Interviewer: The target is a BP74 N-terminal domain-containing protein from Rhodothermus, possibly just one domain of it. Its sequence is: MMRPTQRLPVEFLSNPAKIRLLTGVLLLLGLGACAGESPPEPRTFLFVHTATGALFRAQTSLPAVIAQAEAELDRPFSERRLFPIGPIARGDGGHNAPWSWHFVPDRWELVEVSIEVCDATPAYVEAHLDYFVDTLGSYCPWGARLVRSAEEARAELTP

The starting design is an 89-residue minibinder: QHPFRLKLPKRYLDDGDSDLIERYKKVQDSLEKASIKDEDEAKEIVEKVNEKYQEKFEKIKDKKKLKKLMKKMAKEAIKKLEEFLKKLQ

A model of the two together, with the target as the first chain:
């Protein structure tokens, strides 16, 4: 006996056993499809280059990087120590206007120290894209820090 | 209590650099347990090594020479960090 919608005494199917089997199969397929097919949600994070006040954004869908960024943002600004490191590409990538570069999504990470010569201001990178994109293959702004907003960046950098 | 994350540029390393990578892992583990003061000194050590190499990198367009120079810098940085950590023991 089947009561998928007991509010209505509607006869619908000639075989109630098939209805229960199909319902169970659809539920299993629905659960499996949701678990296996959902793409990661991209997140865009804001950084301030503390020496210059320049703002830039980096996008990632990597859960570990998102968790690190959120934990860092939960800290007072003065305690934040992580900066992004990774390859950059030409163009704003749809998230880093007005810059002509962007961190390659899903290929950057947050670190405190890098043994690599790729530190520069955002403006210097803008002026030397061929070097950072083609020769070094990495950008590591040691002076960049996560911020929740441009307002936080301005408030925290004002002496 | 806060995470200390030292990045080694592994893209410039190969199978012949397994000793350097092992030393890096030990340095990283020690720094994760260090005080904030000692972490700041370790950061300064790496900054000074990076500054030493800055001008040399600005003139290199050959990726093979870049890789060789980056590896040399990484070895120097790890050695200096090991020396610092030994003084703490």
């Amino acid at each position: 006996m089947m009561r998928p919608t007991q509010r209505l005494p509607v006869e619908f199917l000639s075989n109630p056993a098939k209805i229960r089997l199909l319902t169970g199969v659809l539920l299993l397929l629905g659960l499996g499809a949701c678990a296996g097919e959902s793409p990661p949600e991209p997140r865009t994070f804001l950084f301030v280059h503390t020496a210059t006040g320049a703002l830039f954004r980096a996008q990632t869908s990597l859960p570990a990087v998102i968790a690190q960024a959120e934990a860092e943002l939960d800290r007072p600004f003065s305690e934040r120590r992580l900066f992004p490191i990774g390859p950059i590409a030409r163009g704003d990538g749809g998230h880093n206007a007005p810059w002509s570069w962007h961190f390659v999504p899903d290929r950057w990470e947050l670190v405190e120290v890098s043994i690599e010569v790729c530190d520069a201001t955002p403006a210097y990178v803008e002026a030397h894209l061929d070097y950072f994109v083609d020769t070094l293959g990495s950008y590591c702004p040691w002076g960049a820090r996560l911020v929740r907003s441009a307002e936080e960046a301005r408030a925290e950098l004002t002496p | 209590q806060h995470p200390f994350r030292l990045k080694l540029p592994k893209r410039y390393l190969d199978d012949g650099d397994s000793d350097l990578i092992e030393r890096y892992k030990k340095v990283q583990d020690s720094l994760e347990k260090a005080s904030i003061k000692d972490e700041d000194e370790a950061k300064e050590i790496v900054e000074k090594v990076n500054e030493k190499y800055q001008e040399k990198f600005e003139k290199i367009k050959d990726k093979k020479k870049l890789k060789k120079l980056m590896k040399k810098m990484a070895k120097e940085a790890i050695k200096k960090l090991e020396e610092f950590l030994k003084k703490l023991q």

Where does it sit?

Designer: Mainly along the target loop from Glu112 to Val117, where acidic side chains mix with hydrophobic ones. The binder's N-terminal loop hydrogen-bonds to it, backbone to backbone. Its second and third helices cover the same stretch and reach target Arg81, Leu136 and Trp142. Nothing here is measured: all structures and effects on binding are computed predictions. Each trial is compared with the parent, the best design so far.

Interviewer: What does Lys43Leu/Met73Tyr do?

Designer: It is predicted to diminish binding greatly. In helix 2, binder Lys43 rests against target Val113 and Trp142, whereas leucine only grazes Glu112. In helix 3, tyrosine keeps methionine's contacts with target Ile115, Glu116 and Val117, but the binder shifts and its Asn50 loses a hydrogen bond to the target backbone. Either substitution could be responsible.

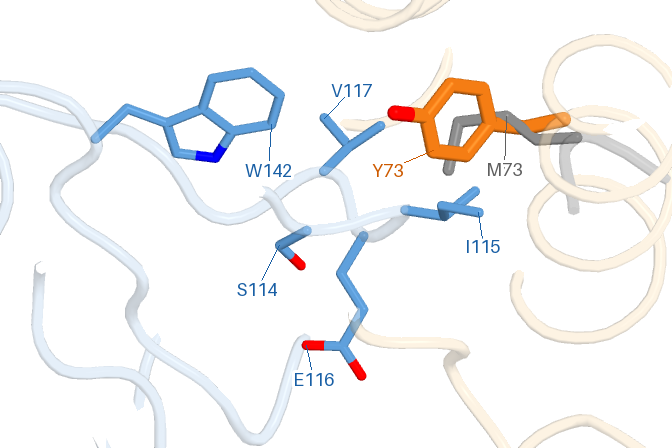
Met73Tyr near target Ile115, Glu116 and Val117, with the old side chain gray, the new one orange and target residues blue. These views use one predicted model apiece and draw its polar contacts as dashes; only those that persist from model to model count as bonds in the text.

Interviewer: And Phe4Leu/Lys63Arg?

Designer: Predicted affinity is lower. Leucine still meets target Glu112 and Val113, adding a hydrogen bond from its backbone to Glu112, and arginine keeps lysine's bond to the backbone of target Asp134. Binder Val46 loses touch with target Trp142, but the contacts offer no clear explanation.

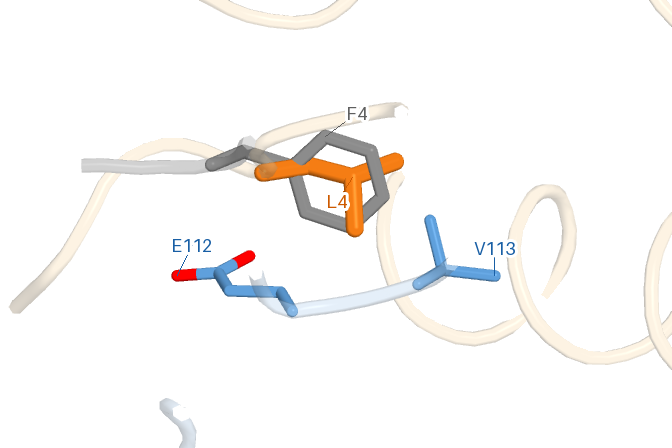
Phe4Leu beside target Glu112 and Val113.

Interviewer: What about Met73Arg?

Designer: This substitution is predicted to diminish binding. Arginine hydrogen-bonds to the backbone of target Ile115 and Glu116, but gives up methionine's packing against Ile115. The new bonds may not repay the cost of pulling a charge out of water and onto a partly hydrophobic surface.

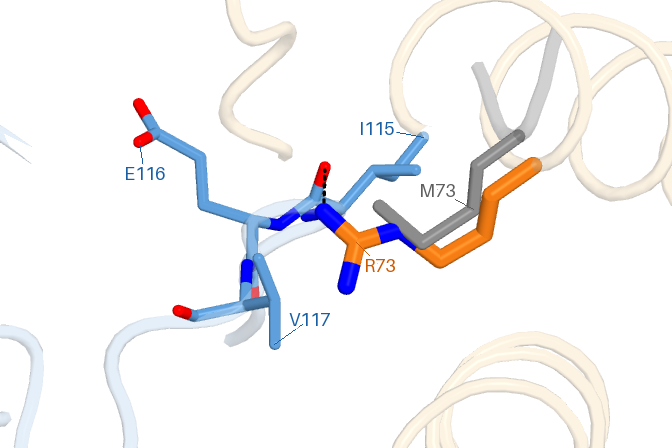
Met73Arg with target Ile115, Glu116 and Val117.

Interviewer: How does Tyr53Phe/Lys61Arg/Leu66Lys fare?

Designer: Predicted affinity is about the same, so the starting design remains the parent. Binder positions 53 and 61 have little contact to lose. Lysine at 66 keeps leucine's contact with target Thr135 but not Leu136, a loss this combination seems to tolerate.

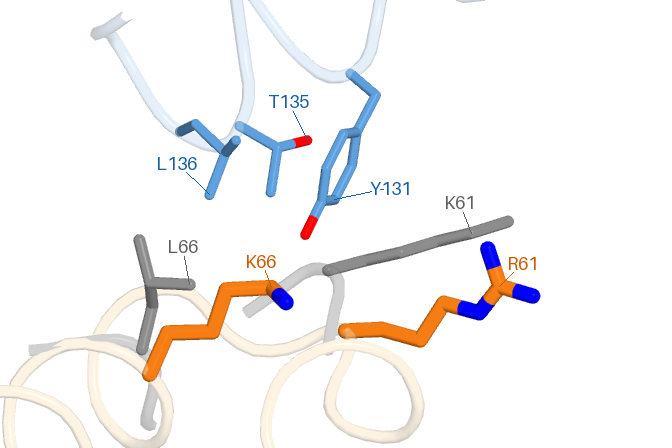
Leu66Lys and Lys61Arg with target Tyr131, Thr135 and Leu136.

Interviewer: What happens with Met70His?

Designer: It is predicted to boost binding and is carried forward. Both side chains lie against target Glu116, but histidine also hydrogen-bonds to the backbone of Val117. Elsewhere, binder Leu8 gains contact with target Ile115, while binder Tyr12 and Phe57 lose hydrogen bonds to target Leu136 and Tyr131. The benefit plausibly comes from a ring that can both pack and satisfy a polar backbone group.

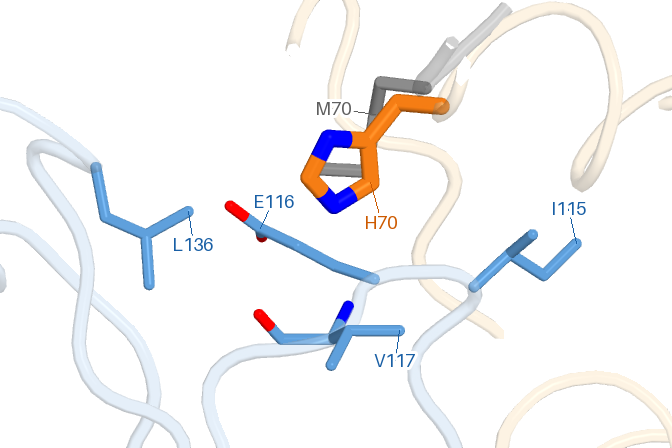
Met70His among target Ile115, Glu116, Val117 and Leu136.

Interviewer: And Glu47Ser?

Designer: Predicted binding hardly changes, and the parent stays. Serine touches target Trp142 as glutamate does, suggesting that neither the length nor the negative charge is needed at this spot in helix 2.

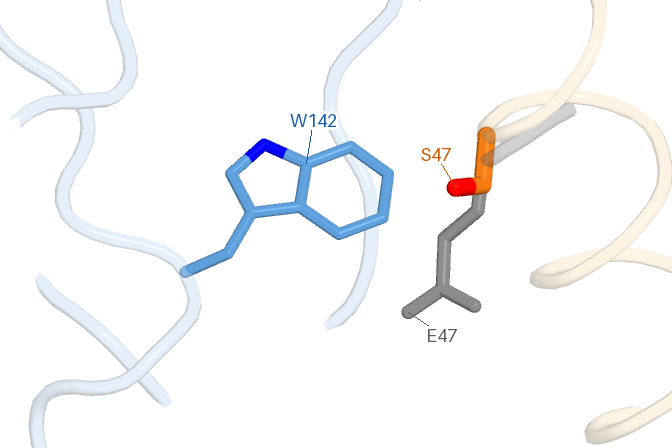
Glu47Ser beside target Trp142.

Interviewer: What does Pro9Tyr do?

Designer: Predicted affinity is far lower. Tyrosine retains proline's contact with target Glu116 and also reaches Ser138. Further away, binder Phe4 leaves target Glu112, and binder Glu39 loses its salt bridge to target Arg81, although some hydrogen bonds return elsewhere. Proline restricts its own backbone, so it may hold the N-terminal loop in a shape that suits the site.

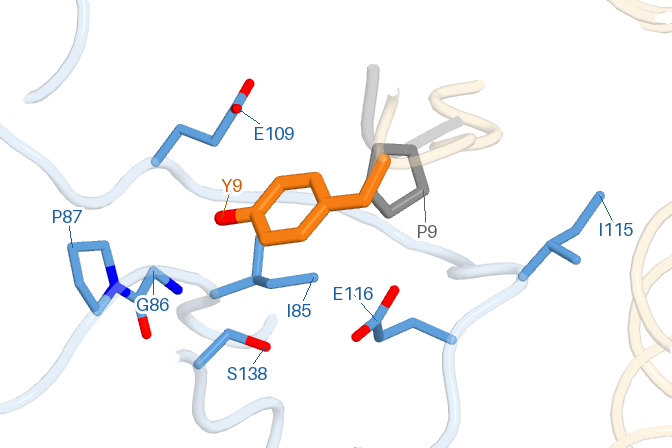
Pro9Tyr with target residues including Ile115, Glu116 and Ser138.

Interviewer: How about Tyr12Glu?

Designer: It is predicted to diminish binding sharply. This loop tyrosine both leans on target Glu116 and hydrogen-bonds to it, while glutamate merely brushes target Leu136. The salt bridge from binder Asp40 to target Arg81 also goes. A likely reading is that a useful partner for Glu116 gives way to a charge that it repels.

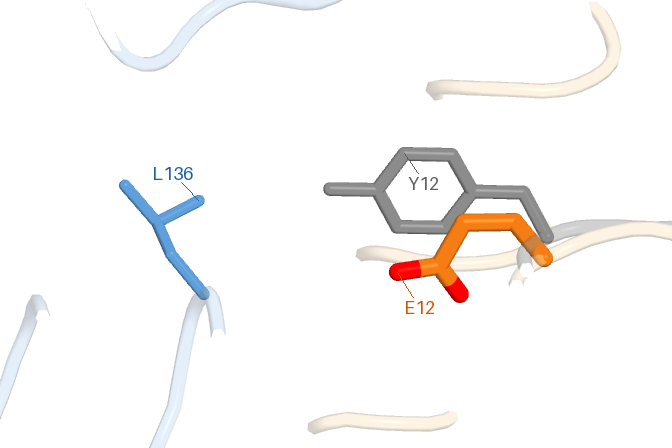
Tyr12Glu near target Leu136, with the old binder superimposed on the new pose.

Interviewer: What comes of Lys7His/Gln54Arg?

Designer: Predicted affinity is higher, and both join the parent. Histidine trades lysine's salt bridge with target Glu109 for hydrogen bonds to Glu109 and Ser114, adds contact with target Ile85, and preserves the backbone pairing. In helix 2, arginine settles against target Val117, which glutamine scarcely reaches. Both could improve the fit, but their contributions can't be separated.

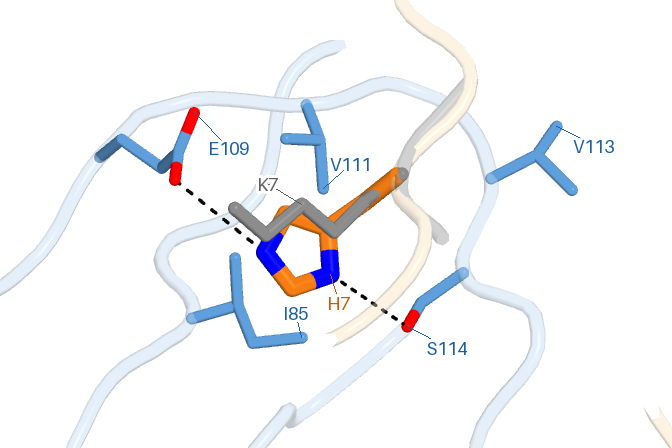
Lys7His among target Ile85, Glu109, Val111, Val113 and Ser114.

Interviewer: And His7Arg/Arg11Ile/Glu47Lys?

Designer: Together they give a much lower predicted affinity. Arginine at 7 keeps histidine's packing, with a salt bridge to target Glu109 replacing the side-chain hydrogen bonds, and lysine at 47 still meets target Trp142. Isoleucine at 11, however, loses arginine's salt bridge to target Glu116 and its bond to the Leu136 backbone. That is a plausible cause, though this trial doesn't isolate it.

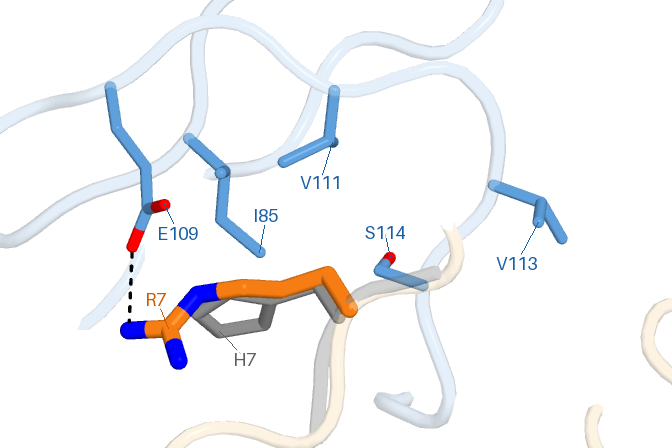
His7Arg among target Ile85, Glu109, Val111, Val113 and Ser114.

Interviewer: What about Met73Gly?

Designer: It is predicted to diminish binding. With no side chain, glycine loses methionine's contacts with target Ile115, Glu116 and Val117, and it may loosen helix 3 as well. Alongside the arginine and tyrosine trials, this suggests that the position suits a flexible, nonpolar side chain.

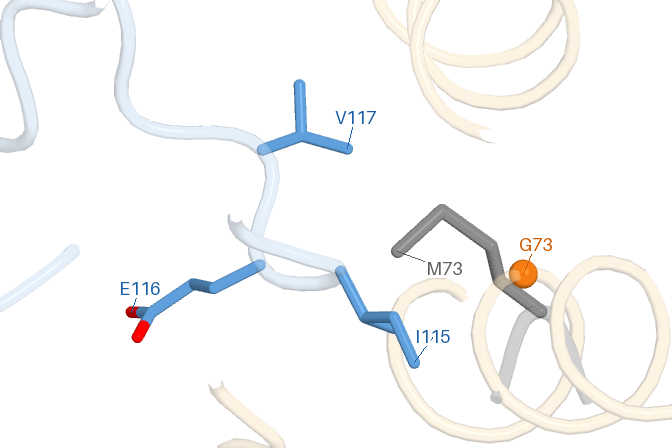
Met73Gly facing target Ile115, Glu116 and Val117.

Interviewer: How does Glu47Trp/Ile60Phe compare?

Designer: Predicted affinity is roughly level with the parent's, so neither is kept. Tryptophan touches target Trp142 just as glutamate does, and phenylalanine, like isoleucine, only skims target Tyr131 and Thr135. The extra bulk finds no new partner.

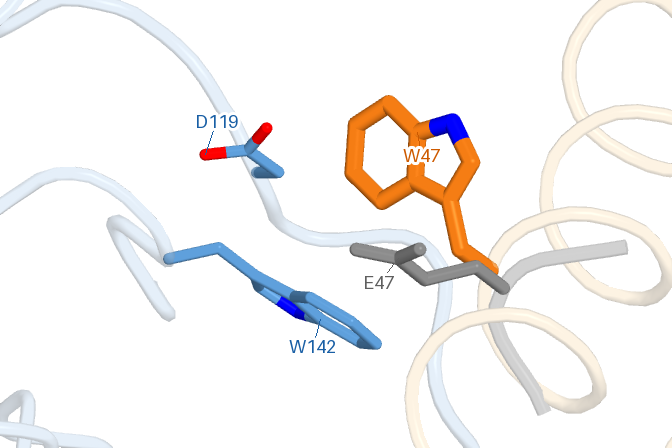
Glu47Trp with target Asp119 and Trp142.

Interviewer: And Leu8Ile/Asn50Val?

Designer: There is little predicted effect on binding, and the parent stands. Position 8 loses its contact with target Ile115. Valine at 50 can't make asparagine's hydrogen bonds to the backbone of target Ser114 and Glu116, and rests on Trp142 instead of Val117. Binder Tyr12 and His70 exchange contacts too, so gains may offset losses.

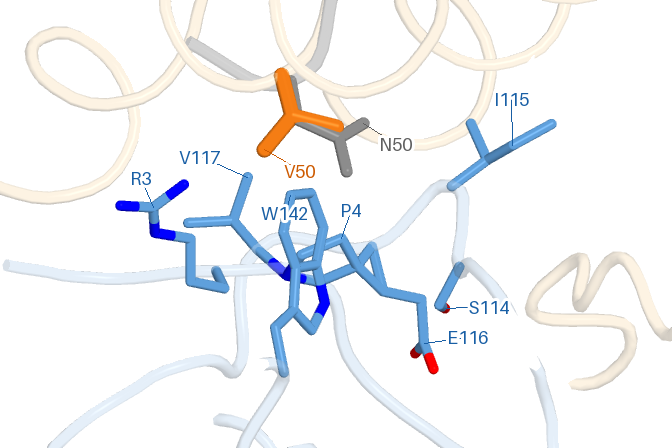
Asn50Val with target residues including Ser114, Glu116, Val117 and Trp142.

Interviewer: What does Glu39Phe do?

Designer: Predicted affinity is essentially unchanged, so glutamate stays. It forms a salt bridge with target Arg81 but sits close to the like charge of target Glu112. Phenylalanine removes both the attraction and the repulsion and lies against target Glu112 and Val113, apparently an even trade.

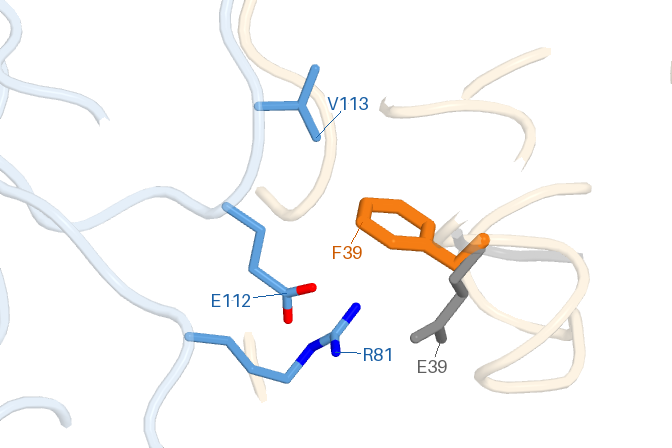
Glu39Phe near target Arg81, Glu112 and Val113.

Interviewer: What happens with Pro9Gly?

Designer: Predicted affinity is lower. Proline sits against target Ile115 and Glu116 in this parent, and glycine makes only glancing contact with them. With both a large replacement and a tiny one faring worse, proline's compact, rigid ring seems to be what matters.

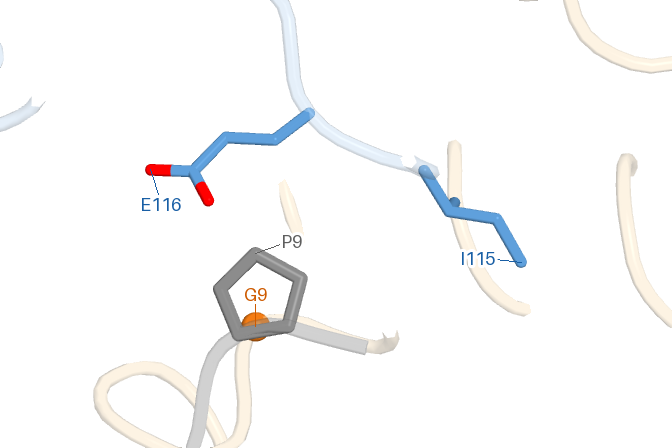
Pro9Gly beside target Ile115 and Glu116.

Interviewer: How about Phe4Asn/Glu47Lys/Ile60Leu?

Designer: That set is predicted to diminish binding greatly. Asparagine loses phenylalanine's contacts with target Glu112 and Val113, and neighboring binder Arg5 loses a hydrogen bond to Glu112. Lysine still meets target Trp142, and position 60 remains peripheral. Losing the ring may unseat the loop, but Glu47Lys also appears in the earlier large drop with Arg11Ile, so it can't be cleared.

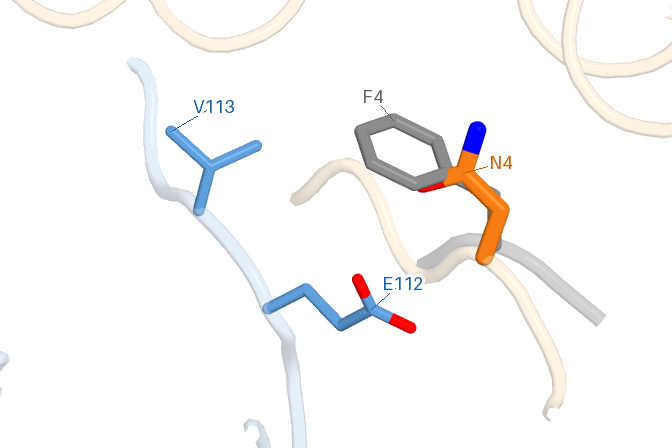
Phe4Asn beside target Glu112 and Val113.

Interviewer: And Leu6Met/Phe57Ile/Glu58Phe?

Designer: The combination is predicted to boost binding and becomes the parent. Methionine keeps leucine's contacts with target Val113 and Ile115, and isoleucine keeps phenylalanine's with target Val117 and Tyr131. At 58, a glutamate that hardly reaches the target becomes a phenylalanine against Val117. Binder Tyr24 also gains contact with target Ile115 as binder Ile78 loses it. Better hydrophobic coverage may outweigh the hydrogen bonds lost by binder His7 and His70, but no single substitution can take the credit.

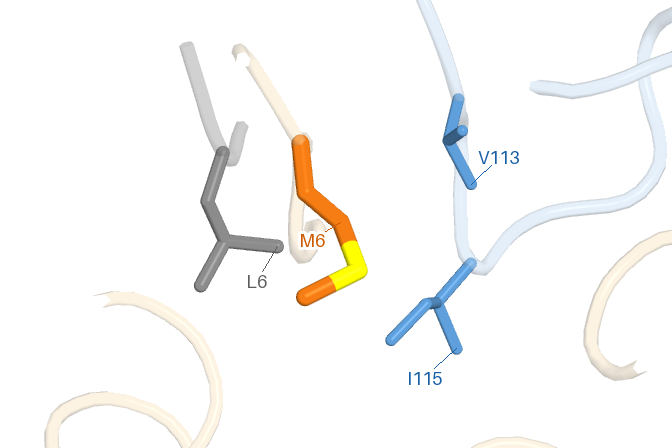
Leu6Met beside target Val113 and Ile115.

Interviewer: Which design is best overall?

Designer: The one carrying Leu6Met/Lys7His/Gln54Arg/Phe57Ile/Glu58Phe/Met70His. Its predicted affinity is far higher than the starting design's, and its interface is modelled with confidence. Its sequence is: QHPFRMHLPKRYLDDGDSDLIERYKKVQDSLEKASIKDEDEAKEIVEKVNEKYREKIFKIKDKKKLKKLHKKMAKEAIKKLEEFLKKLQ

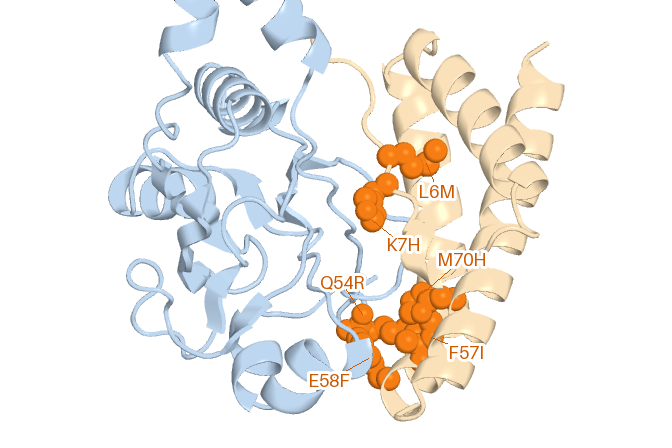
The final complex, with the target pale blue, the binder pale orange and side chains that differ from the start as orange spheres.

Interviewer: So what does this target want from a binder?

Designer: The predictions favor backbone pairing between binder residues 5 and 7 and target Glu112, Val113 and Ile115, surrounded by nonpolar packing. Binder Phe4 and Met6 cover target Val113, while a rigid Pro9 and a flexible, hydrophobic Met73 cover target Ile115. Binder Arg54, Ile57 and Phe58 gather around target Val117, though their support comes only from combined substitutions, as does that for Met6 and His7.

Polar groups are favored where they have a particular partner: histidine at 70 for the target backbone, and a positive Arg11 and an aromatic, hydrogen-bonding Tyr12 for target Glu116. Binder positions 39, 47 and 50 tolerate some quite different side chains, without predicted gain.

The predictions argue against replacing binder Pro9, putting an acid at 12, or placing a charge or a gap at 73. Less certainly, they disfavor losing the ring at 4 or the arginine at 11, lysine at 47, and leucine at 43 together with tyrosine at 73. A new contact is most promising when the packing along the target loop survives it.